# Mutating a minibinder against an actinomycete sigma-70 factor

The target was a sigma-70 family RNA polymerase sigma factor from Actinomycetes, possibly a single domain of it.

Target sequence: MTTPPDPFANLSRLAEEPDATQRAQDASTALQAIPELQRWLREIRQGAVQELRSAGMSHAQVAAELGISRARAQQIAEGRTTGKRAE

Starting minibinder sequence: NHLSAAIVQREQVRFLKEILRIAKKIARDLKKKIKANGGKDKKAKRILKKMKRQIKMLKNVYKDFKGDGAAAEEEEEEEEEEDEDEEDDDQ

This is the structural model for those sequences.
Amino acid sequence: MTTPPDPFANLSRLAEEPDATQRAQDASTALQAIPELQRWLREIRQGAVQELRSAGMSHAQVAAELGISRARAQQIAEGRTTGKRAE
Amino acid sequence: NHLSAAIVQREQVRFLKEILRIAKKIARDLKKKIKANGGKDKKAKRILKKMKRQIKMLKNVYKDFKGDGAAAEEEEEEEEEEDEDEEDDDQ
């Protein structure tokens, strides 16, 4: 199991701060890294999907395993982020 | 033999739910502090408002990984958590 990005690896530790205002400020600062967390999770998911494809599963079979559309499974396997067209 | 992608997705969903839980609790604790201080703490109110927007963004990330899910019945447990925060007067 890989380790999440630093702010999220220690998120429960933020709850130890006794001052509720400082605790919320610290949490808000950590949450600024949500886009990095999403990228990190997407990269891990992409790798796992690519392994299934290499083992012979079709995009449709991968989609069924994950409960997503076939098009979404293909997008994940390709690793392209949002906003740009796949070439 | 790796059936890793479905397991990875379940672990990612669980991880995101836990992060959401922690963030919501921290925001709730701040809301209680603001109320206990008579509602006059402008800095704390600004932080709370920012956190509410960040939690909404985190929910959208969670949806990215939850799936569209014809077979996502095990995940219905999470609905209860959302309801309890709003009405909170424990008996």
């Amino acid at each position: 199991m890989t380790t999440p990005p630093d702010p999220f690896a220690n998120l429960s530790r933020l709850a130890e701060e006794p001052d509720a205002t400082q605790r919320a400020q610290d949490a808000s600062t950590a949450l600024q890294a949500i886009p990095e967390l999403q990228r990190w999770l997407r990269e891990i998911r992409q790798g796992a999907v690519q392994e299934l494809r290499s083992a012979g599963m079709s995009h449709a079979q991968v989609a069924a395993e994950l409960g997503i559309s076939r098009a979404r499974a293909q997008q994940i396997a390709e690793g392209r982020t949002t906003g740009k067209r796949a070439e | 033999n790796h059936l890793s992608a479905a397991i990875v997705q379940r672990e990612q969903v669980r991880f995101l739910k836990e992060i959401l839980r922690i963030a919501k609790k921290i925001a709730r604790d701040l809301k209680k502090k603001i109320k206990a201080n008579g509602g006059k703490d402008k800095k704390a109110k600004r932080i709370l408002k920012k956190m509410k927007r960040q939690i909404k963004m985190l929910k959208n990330v969670y949806k990215d990984f939850k799936g569209d899910g014809a077979a996502a019945e095990e995940e219905e447990e999470e609905e209860e958590e959302e309801d309890e925060d709003e009405e909170d007067d424990d008996q």

All structures and binding effects here were computed, not measured, and could be mistaken.

## Trial 1: L16G, I22V, D29E, L58W

In the binder's first helix, Leu16 lay against target Leu41, Ile22 met target Leu11 and Ser12, and Asp29 formed a salt bridge with target Arg23. Leu58, in the second helix, contacted target Ile34. Together, the four mutations were predicted to weaken binding greatly, and the starting design remained the parent sequence.

Binder Gly16 had no steady contact, Val22 kept only target Leu11, Glu29 preserved the salt bridge, and Trp58 reached target Leu37 as well as Ile34. Hydrogen bonds from binder Gln9 to the target's Leu66 backbone and from binder Asp64 to target Gln38 disappeared. Glycine may have left a cavity and loosened the helix, or tryptophan may have been too bulky, but neither was tested alone.

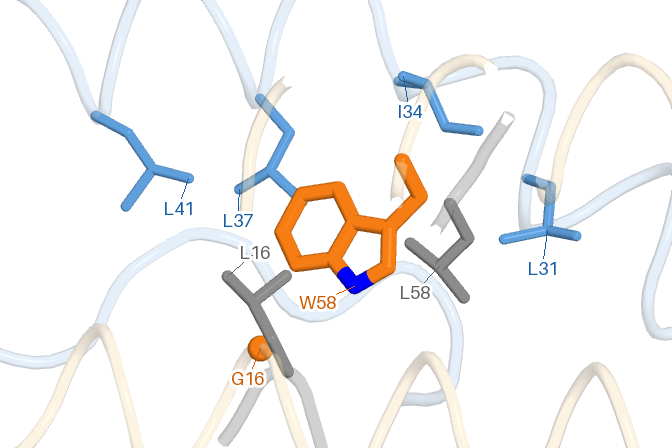
L58W and L16G near target Leu31, Ile34, Leu37 and Leu41, with old side chains in gray, new ones in orange and target residues in blue. Dashes in these pictures mark polar contacts in a single prediction; the text goes by what most predictions agree on, which may be fewer bonds.

## Trial 2: I47V

Ile47, in the binder's second helix, rested against target Ala24 and Gln25. I47V yielded a binder predicted to be equivalent to the parent sequence and was not kept. Valine reached the same residues, so isoleucine's extra carbon apparently added little.

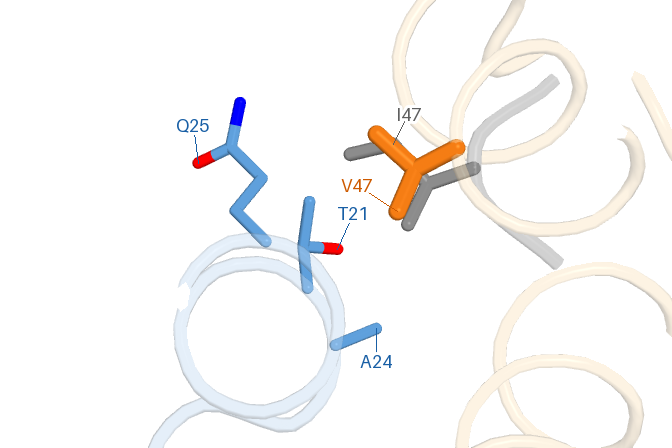
I47V beside target Thr21, Ala24 and Gln25.

## Trial 3: S4T, I26V, A44G, D64E

Binder Ser4 and Ala44 only grazed target Glu51 and Thr21, respectively, while Ile26 sat against target Arg23, Ala24 and Ala27. Binder Asp64 hydrogen-bonded to target Gln38, formed salt bridges with Arg42 and Arg45, and made a backbone hydrogen bond to Arg45. Against the parent sequence, the computed result was about even, and the set was dropped.

Binder Thr4 and Gly44 had no steady contacts, Val26 lost target Ala27, and Phe15 lost target Leu37. Binder Glu64 retained aspartate's interactions and added a backbone hydrogen bond to target Arg72. Keeping an acid among these arginines probably helped, though gains and losses may have cancelled.

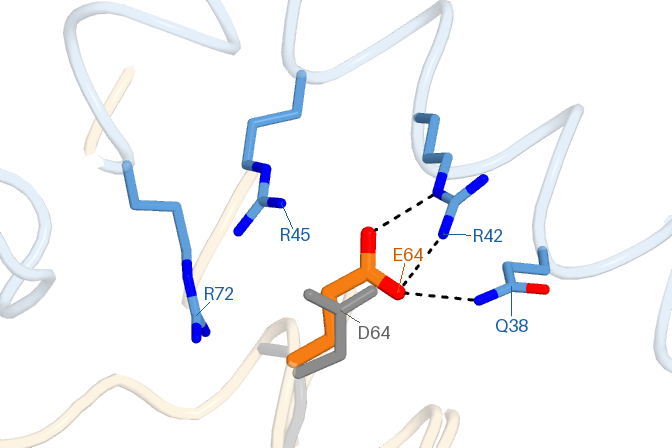
D64E among target Gln38, Arg42, Arg45 and Arg72.

## Trial 4: D29N, K33A, D64R, F65L

Binder Asp29 and Asp64 both paired with target arginines. Binder Lys33 formed a salt bridge with target Asp19, touched Ala20 and hydrogen-bonded to Thr21, while binder Phe65 covered target Leu41, Arg42 and Arg45. With these mutations, the binder was expected to bind less strongly, so the parent sequence stood.

Binder Asn29 and Ala33 made only glancing contact, and Leu65 kept just target Arg45. Binder Arg64 retained the backbone bond but lost the salt bridges and brought positive charge near target Arg72. Elsewhere, binder Gln12 gained target Ile44 and Phe15 lost target Leu37. Repulsion and reduced packing were plausible causes, but could not be separated.

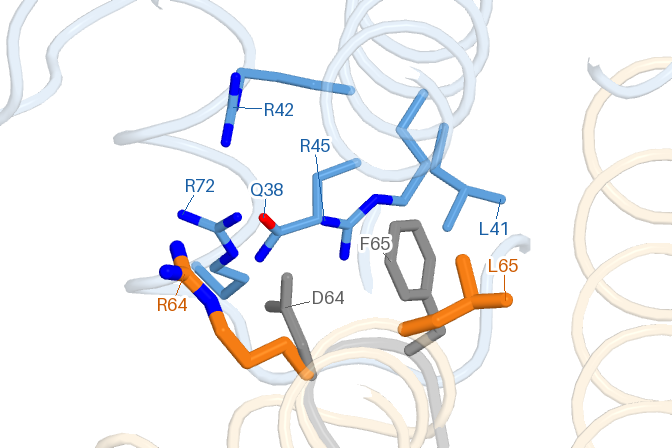
D64R and F65L with target Gln38, Leu41, Arg42, Arg45 and Arg72.

## Trial 5: K33R

Lys33, late in the binder's first helix, engaged target Asp19, Ala20 and Thr21. The sequence containing K33R bound with essentially unchanged tightness in the prediction and was set aside. Arginine kept the salt bridge and the Ala20 contact but lost the hydrogen bond to Thr21, which therefore seemed dispensable.

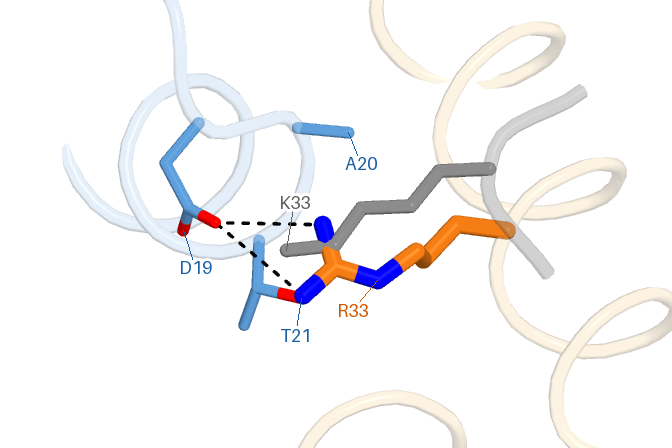
K33R beside target Asp19, Ala20 and Thr21.

## Trial 6: K33H

Histidine next replaced the same binder lysine, the partner of target Asp19. K33H had no appreciable effect on predicted binding and was not kept. Shorter and usually uncharged, histidine touched only target Ala20, suggesting that the salt bridge also contributed little.

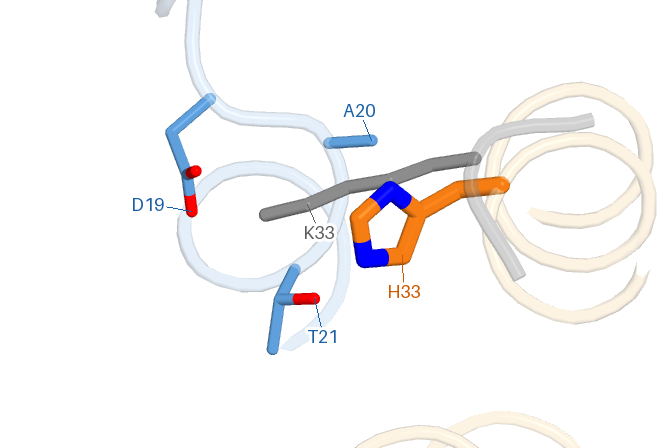
K33H with target Asp19, Ala20 and Thr21.

## Trial 7: K33S

Serine removed both the charge and the reach that binder Lys33 used to meet target Asp19 and Thr21. K33S gave a modelled binder on a par with the parent sequence, which was retained. Serine merely brushed target Ala20. Lysine's polar contacts may have gained little over interactions with water.

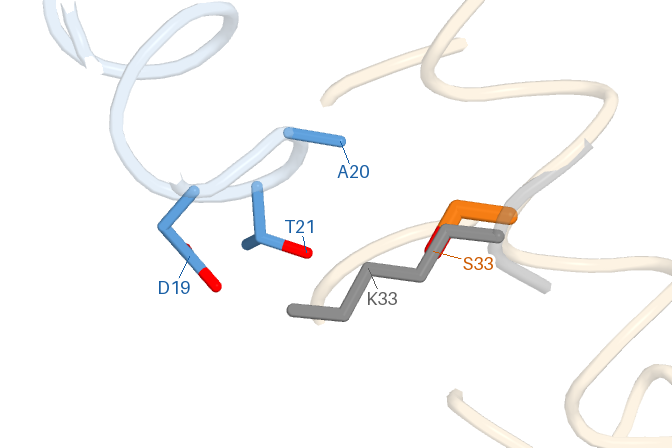
K33S near target Asp19, Ala20 and Thr21.

## Trial 8: F15M

Phe15, in the binder's first helix, lay against target Pro4 and Leu37. F15M was computed to be equivalent to the parent sequence and was not adopted. Methionine kept target Pro4 and exchanged Leu37 for Trp40, so its flexible, nonpolar chain may have found comparable packing.

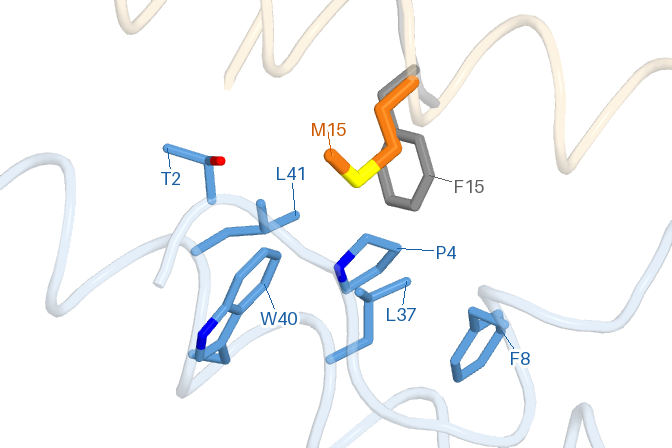
F15M among target Pro4, Phe8, Leu37, Trp40 and Leu41.

## Trial 9: K50Y

Lys50, in the binder's second helix, skimmed target Ser28 and Gln32. With K50Y, the binder was predicted to bind about as strongly, and lysine stayed. Tyrosine touched the same residues just as lightly, apparently finding nowhere to bury its ring.

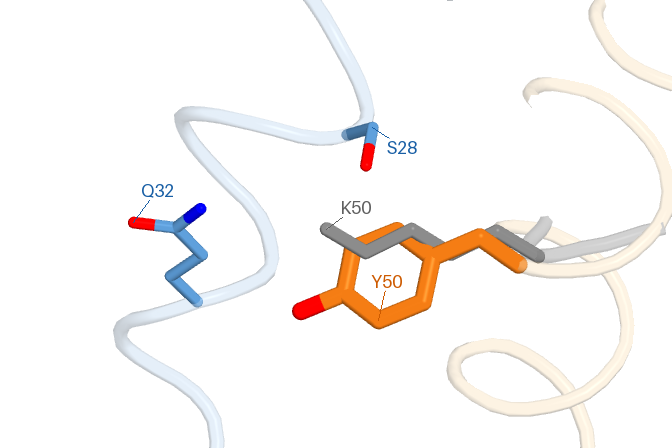
K50Y near target Ser28 and Gln32.

## Trial 10: D29E

This mutation lengthened binder Asp29, the salt-bridge partner of target Arg23. The sequence containing D29E alone showed about the same predicted affinity and was not kept. Glutamate preserved the bridge, making this mutation an unlikely cause of the loss in trial 1.

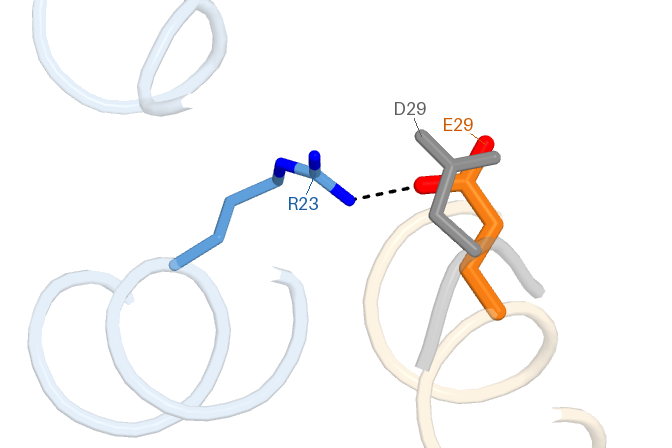
D29E opposite target Arg23.

## Trial 11: D29Q

Glutamine removed the charge with which binder Asp29 paired with target Arg23. D29Q left predicted binding essentially unchanged, and the parent sequence stood. A hydrogen bond to Arg23 replaced the salt bridge, suggesting that a neutral polar partner was enough.

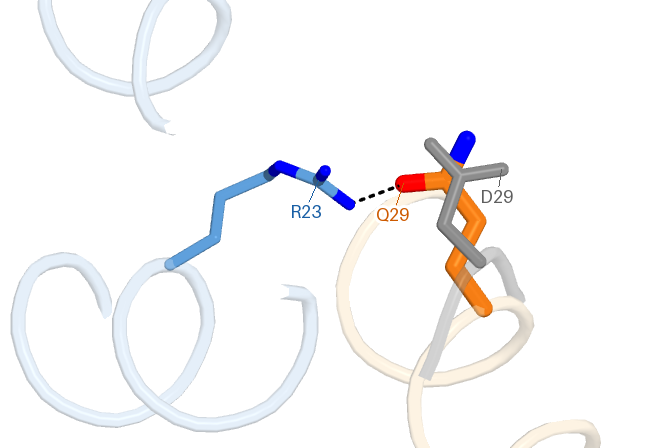
D29Q beside target Arg23.

## Trial 12: E11G

Glu11, in the binder's first helix, had only marginal contact with target Met1. E11G yielded a binder computed to match the parent sequence and was not carried forward. Glycine made no steady contact, but there had probably been little to lose.

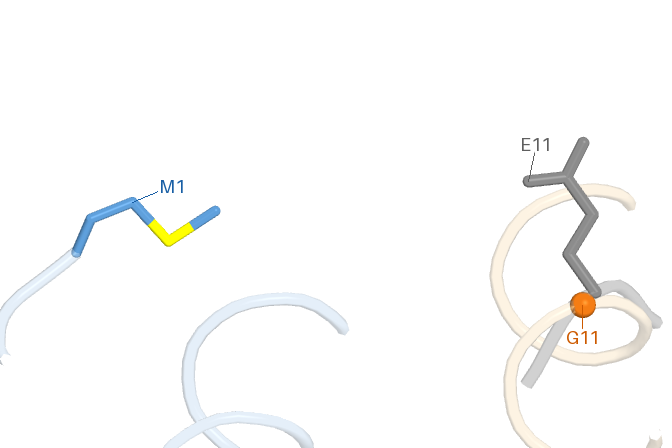
E11G near target Met1.

## Trial 13: N1S

Asn1, at the binder's amino terminus, had no steady contact with the target. N1S was predicted to bind better than the parent sequence, and this variant became the new parent. Serine only grazed target Glu51, too little to explain the gain.

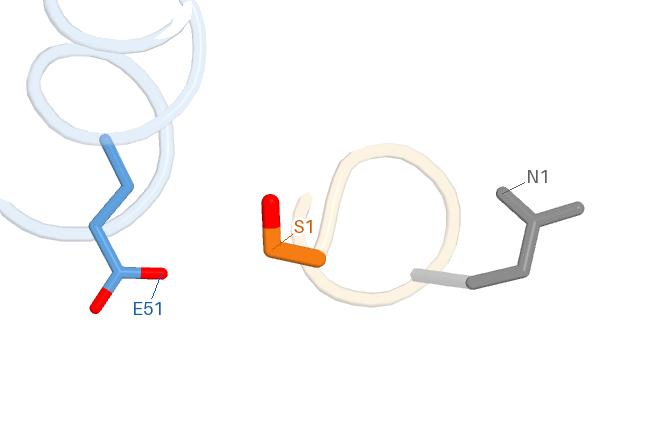
N1S near target Glu51, with the old binder laid onto the new pose.

## Trial 14: L3S

Leu3, in the binder's amino-terminal loop, also lacked a steady target contact. With L3S added, the binder was expected to bind more strongly, and the mutation joined N1S in the parent sequence.

Binder Ser3 settled against target Leu52 and hydrogen-bonded to Glu65, while binder Gln12 lost a contact with target Met1. A small polar residue probably anchored this end of the chain where leucine had not.

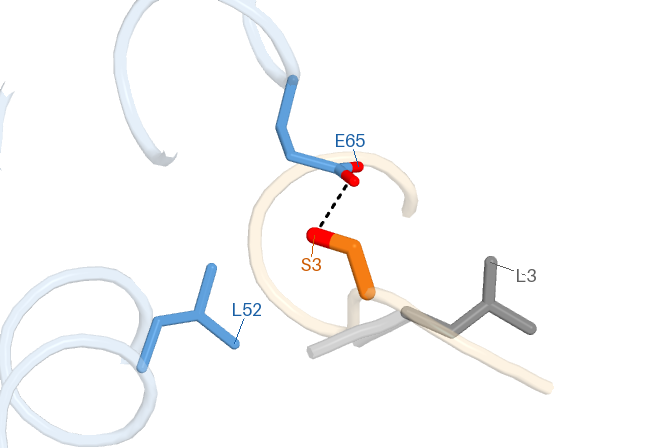
L3S with target Leu52 and Glu65.

## Trial 15: Q12F

Gln12, in the binder's first helix, lay against target Leu41 and hydrogen-bonded to its backbone. The sequence containing Q12F bound far more loosely in the prediction and was discarded.

Phenylalanine contacted target Trp40, Leu41 and Ile44, and binder His2, Ala6 and Val8 gained contacts. However, the ring could not form glutamine's hydrogen bond. The bonds from binder Ser3 to target Glu65 and from binder Gln9 to the target's Leu66 backbone also vanished. Added nonpolar contact apparently did not compensate for these polar anchors.

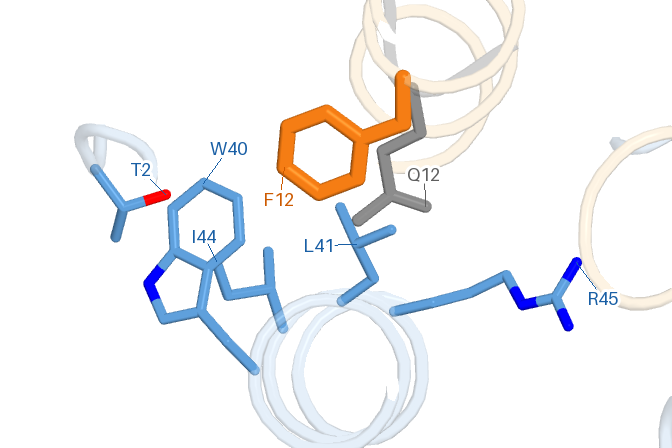
Q12F among target Trp40, Leu41, Ile44 and Arg45.

## Trial 16: A23L, M51L, A71I, E82A

Ala23, in the binder's first helix, just reached target Leu31, and Met51, in the second, contacted target Ala24, Ala27 and Ser28. Binder Ala71 and Glu82 sat in the tail without steady target contacts. The combination improved predicted binding, and all four mutations entered the parent sequence.

Binder Leu23 nestled against target Leu11 and Leu31, Leu51 kept target Ala24 and Ala27, and Ile26 gained target Leu14. The new tail residues remained unengaged, and binder Asp64 lost its hydrogen bond to target Gln38. Fuller packing among the target's leucines was a plausible reason, although no mutation was isolated.

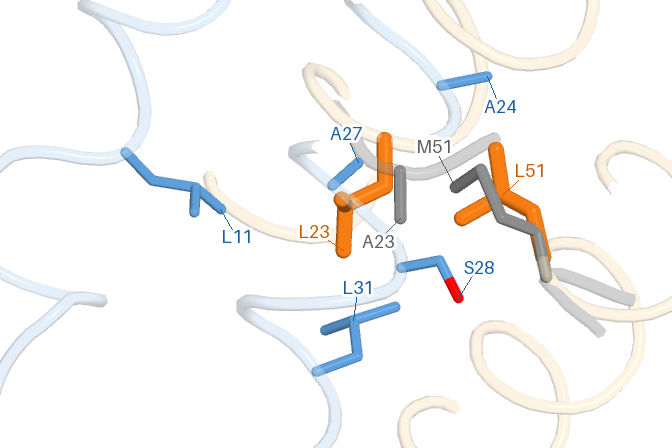
M51L and A23L with target Leu11, Ala24, Ala27, Ser28 and Leu31.

## Trial 17: Q12M

Methionine, closer to glutamine in shape than phenylalanine, replaced binder Gln12, which hydrogen-bonded to the target's Leu41 backbone. Q12M yielded a much looser binder in the model, so the parent sequence was kept.

Methionine met target Trp40, Leu41 and Ile44 without that bond. Binder Ser3, Ser4 and Ala6 gained interactions, but Val8 lost target Ala48, Phe15 lost target Leu37, and Gln9 again lost its bond to target Leu66. The two substitutions together suggested that glutamine's amide helped hold the helix in position.

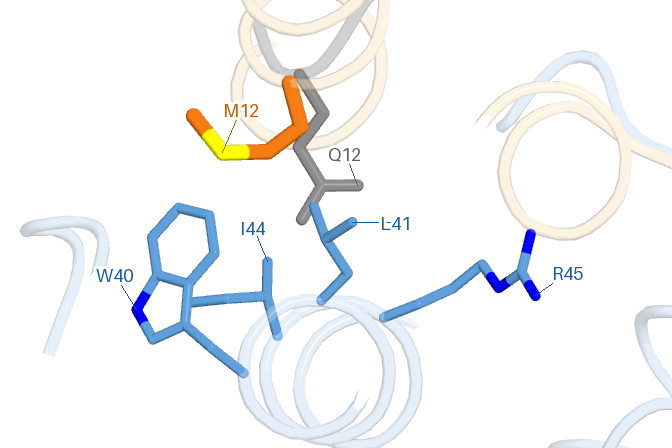
Q12M beside target Trp40, Leu41, Ile44 and Arg45.

## Trial 18: F15L

Leucine replaced the ring of binder Phe15, which contacted target Pro4 and Leu37. Compared with the parent sequence, F15L was predicted to bind worse and was dropped. Leucine touched target Pro4 and Trp40, just as the tolerated methionine had in an earlier parent, so the contacts did not explain the difference. Its shorter, branched shape may have fitted less well.

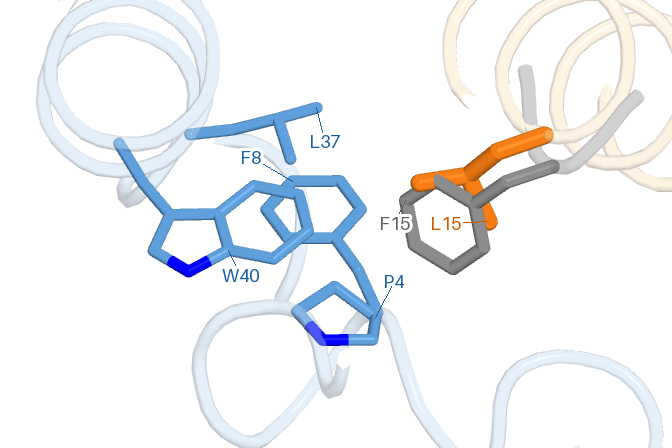
F15L among target Pro4, Phe8, Leu37 and Trp40.

## The resulting design

The best design came from trial 16 and carried N1S, L3S, A23L, M51L, A71I and E82A. It was predicted to bind far better than the start, with a confidently modelled interface.

Final sequence: SHSSAAIVQREQVRFLKEILRILKKIARDLKKKIKANGGKDKKAKRILKKLKRQIKMLKNVYKDFKGDGAIAEEEEEEEEEADEDEEDDDQ

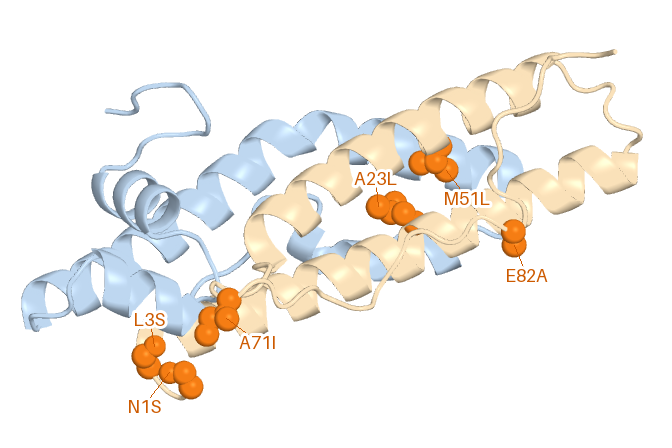
The final complex, with the target in pale blue, the binder in pale orange and side chains that differ from the start as orange spheres.

## What this target wants from a binder

The predictions favored two helices laying nonpolar side chains along the target. Binder Phe15, Leu16, Ile19, Leu23, Ile26, Leu58 and Phe65 covered a surface that included target Phe8, Leu11, Leu14, Leu31, Ile34, Leu37 and Leu41. Binder position 15 accepted phenylalanine or methionine, with leucine disfavored, while leucines at 23 and 51 had support only as part of a group.

The clearest preference was for binder Gln12, hydrogen-bonded to the target's Leu41 backbone. Binder Gln9's bond to the target's Leu66 backbone may also matter, since it vanished in every large predicted loss. Serine was favored at binder positions 1 and 3, the latter bonding to target Glu65. Aspartate or glutamate at binder position 64 appeared to suit the target's arginine cluster, whereas binder positions 11, 29, 33, 47 and 50 tolerated the single mutations tried.

Above all, the predictions argued against trading binder Gln12's hydrogen bond for nonpolar contact. On evidence from combined mutations only, they also cautioned against glycine at binder position 16, tryptophan at 58, positive charge at 64 and a smaller side chain at 65.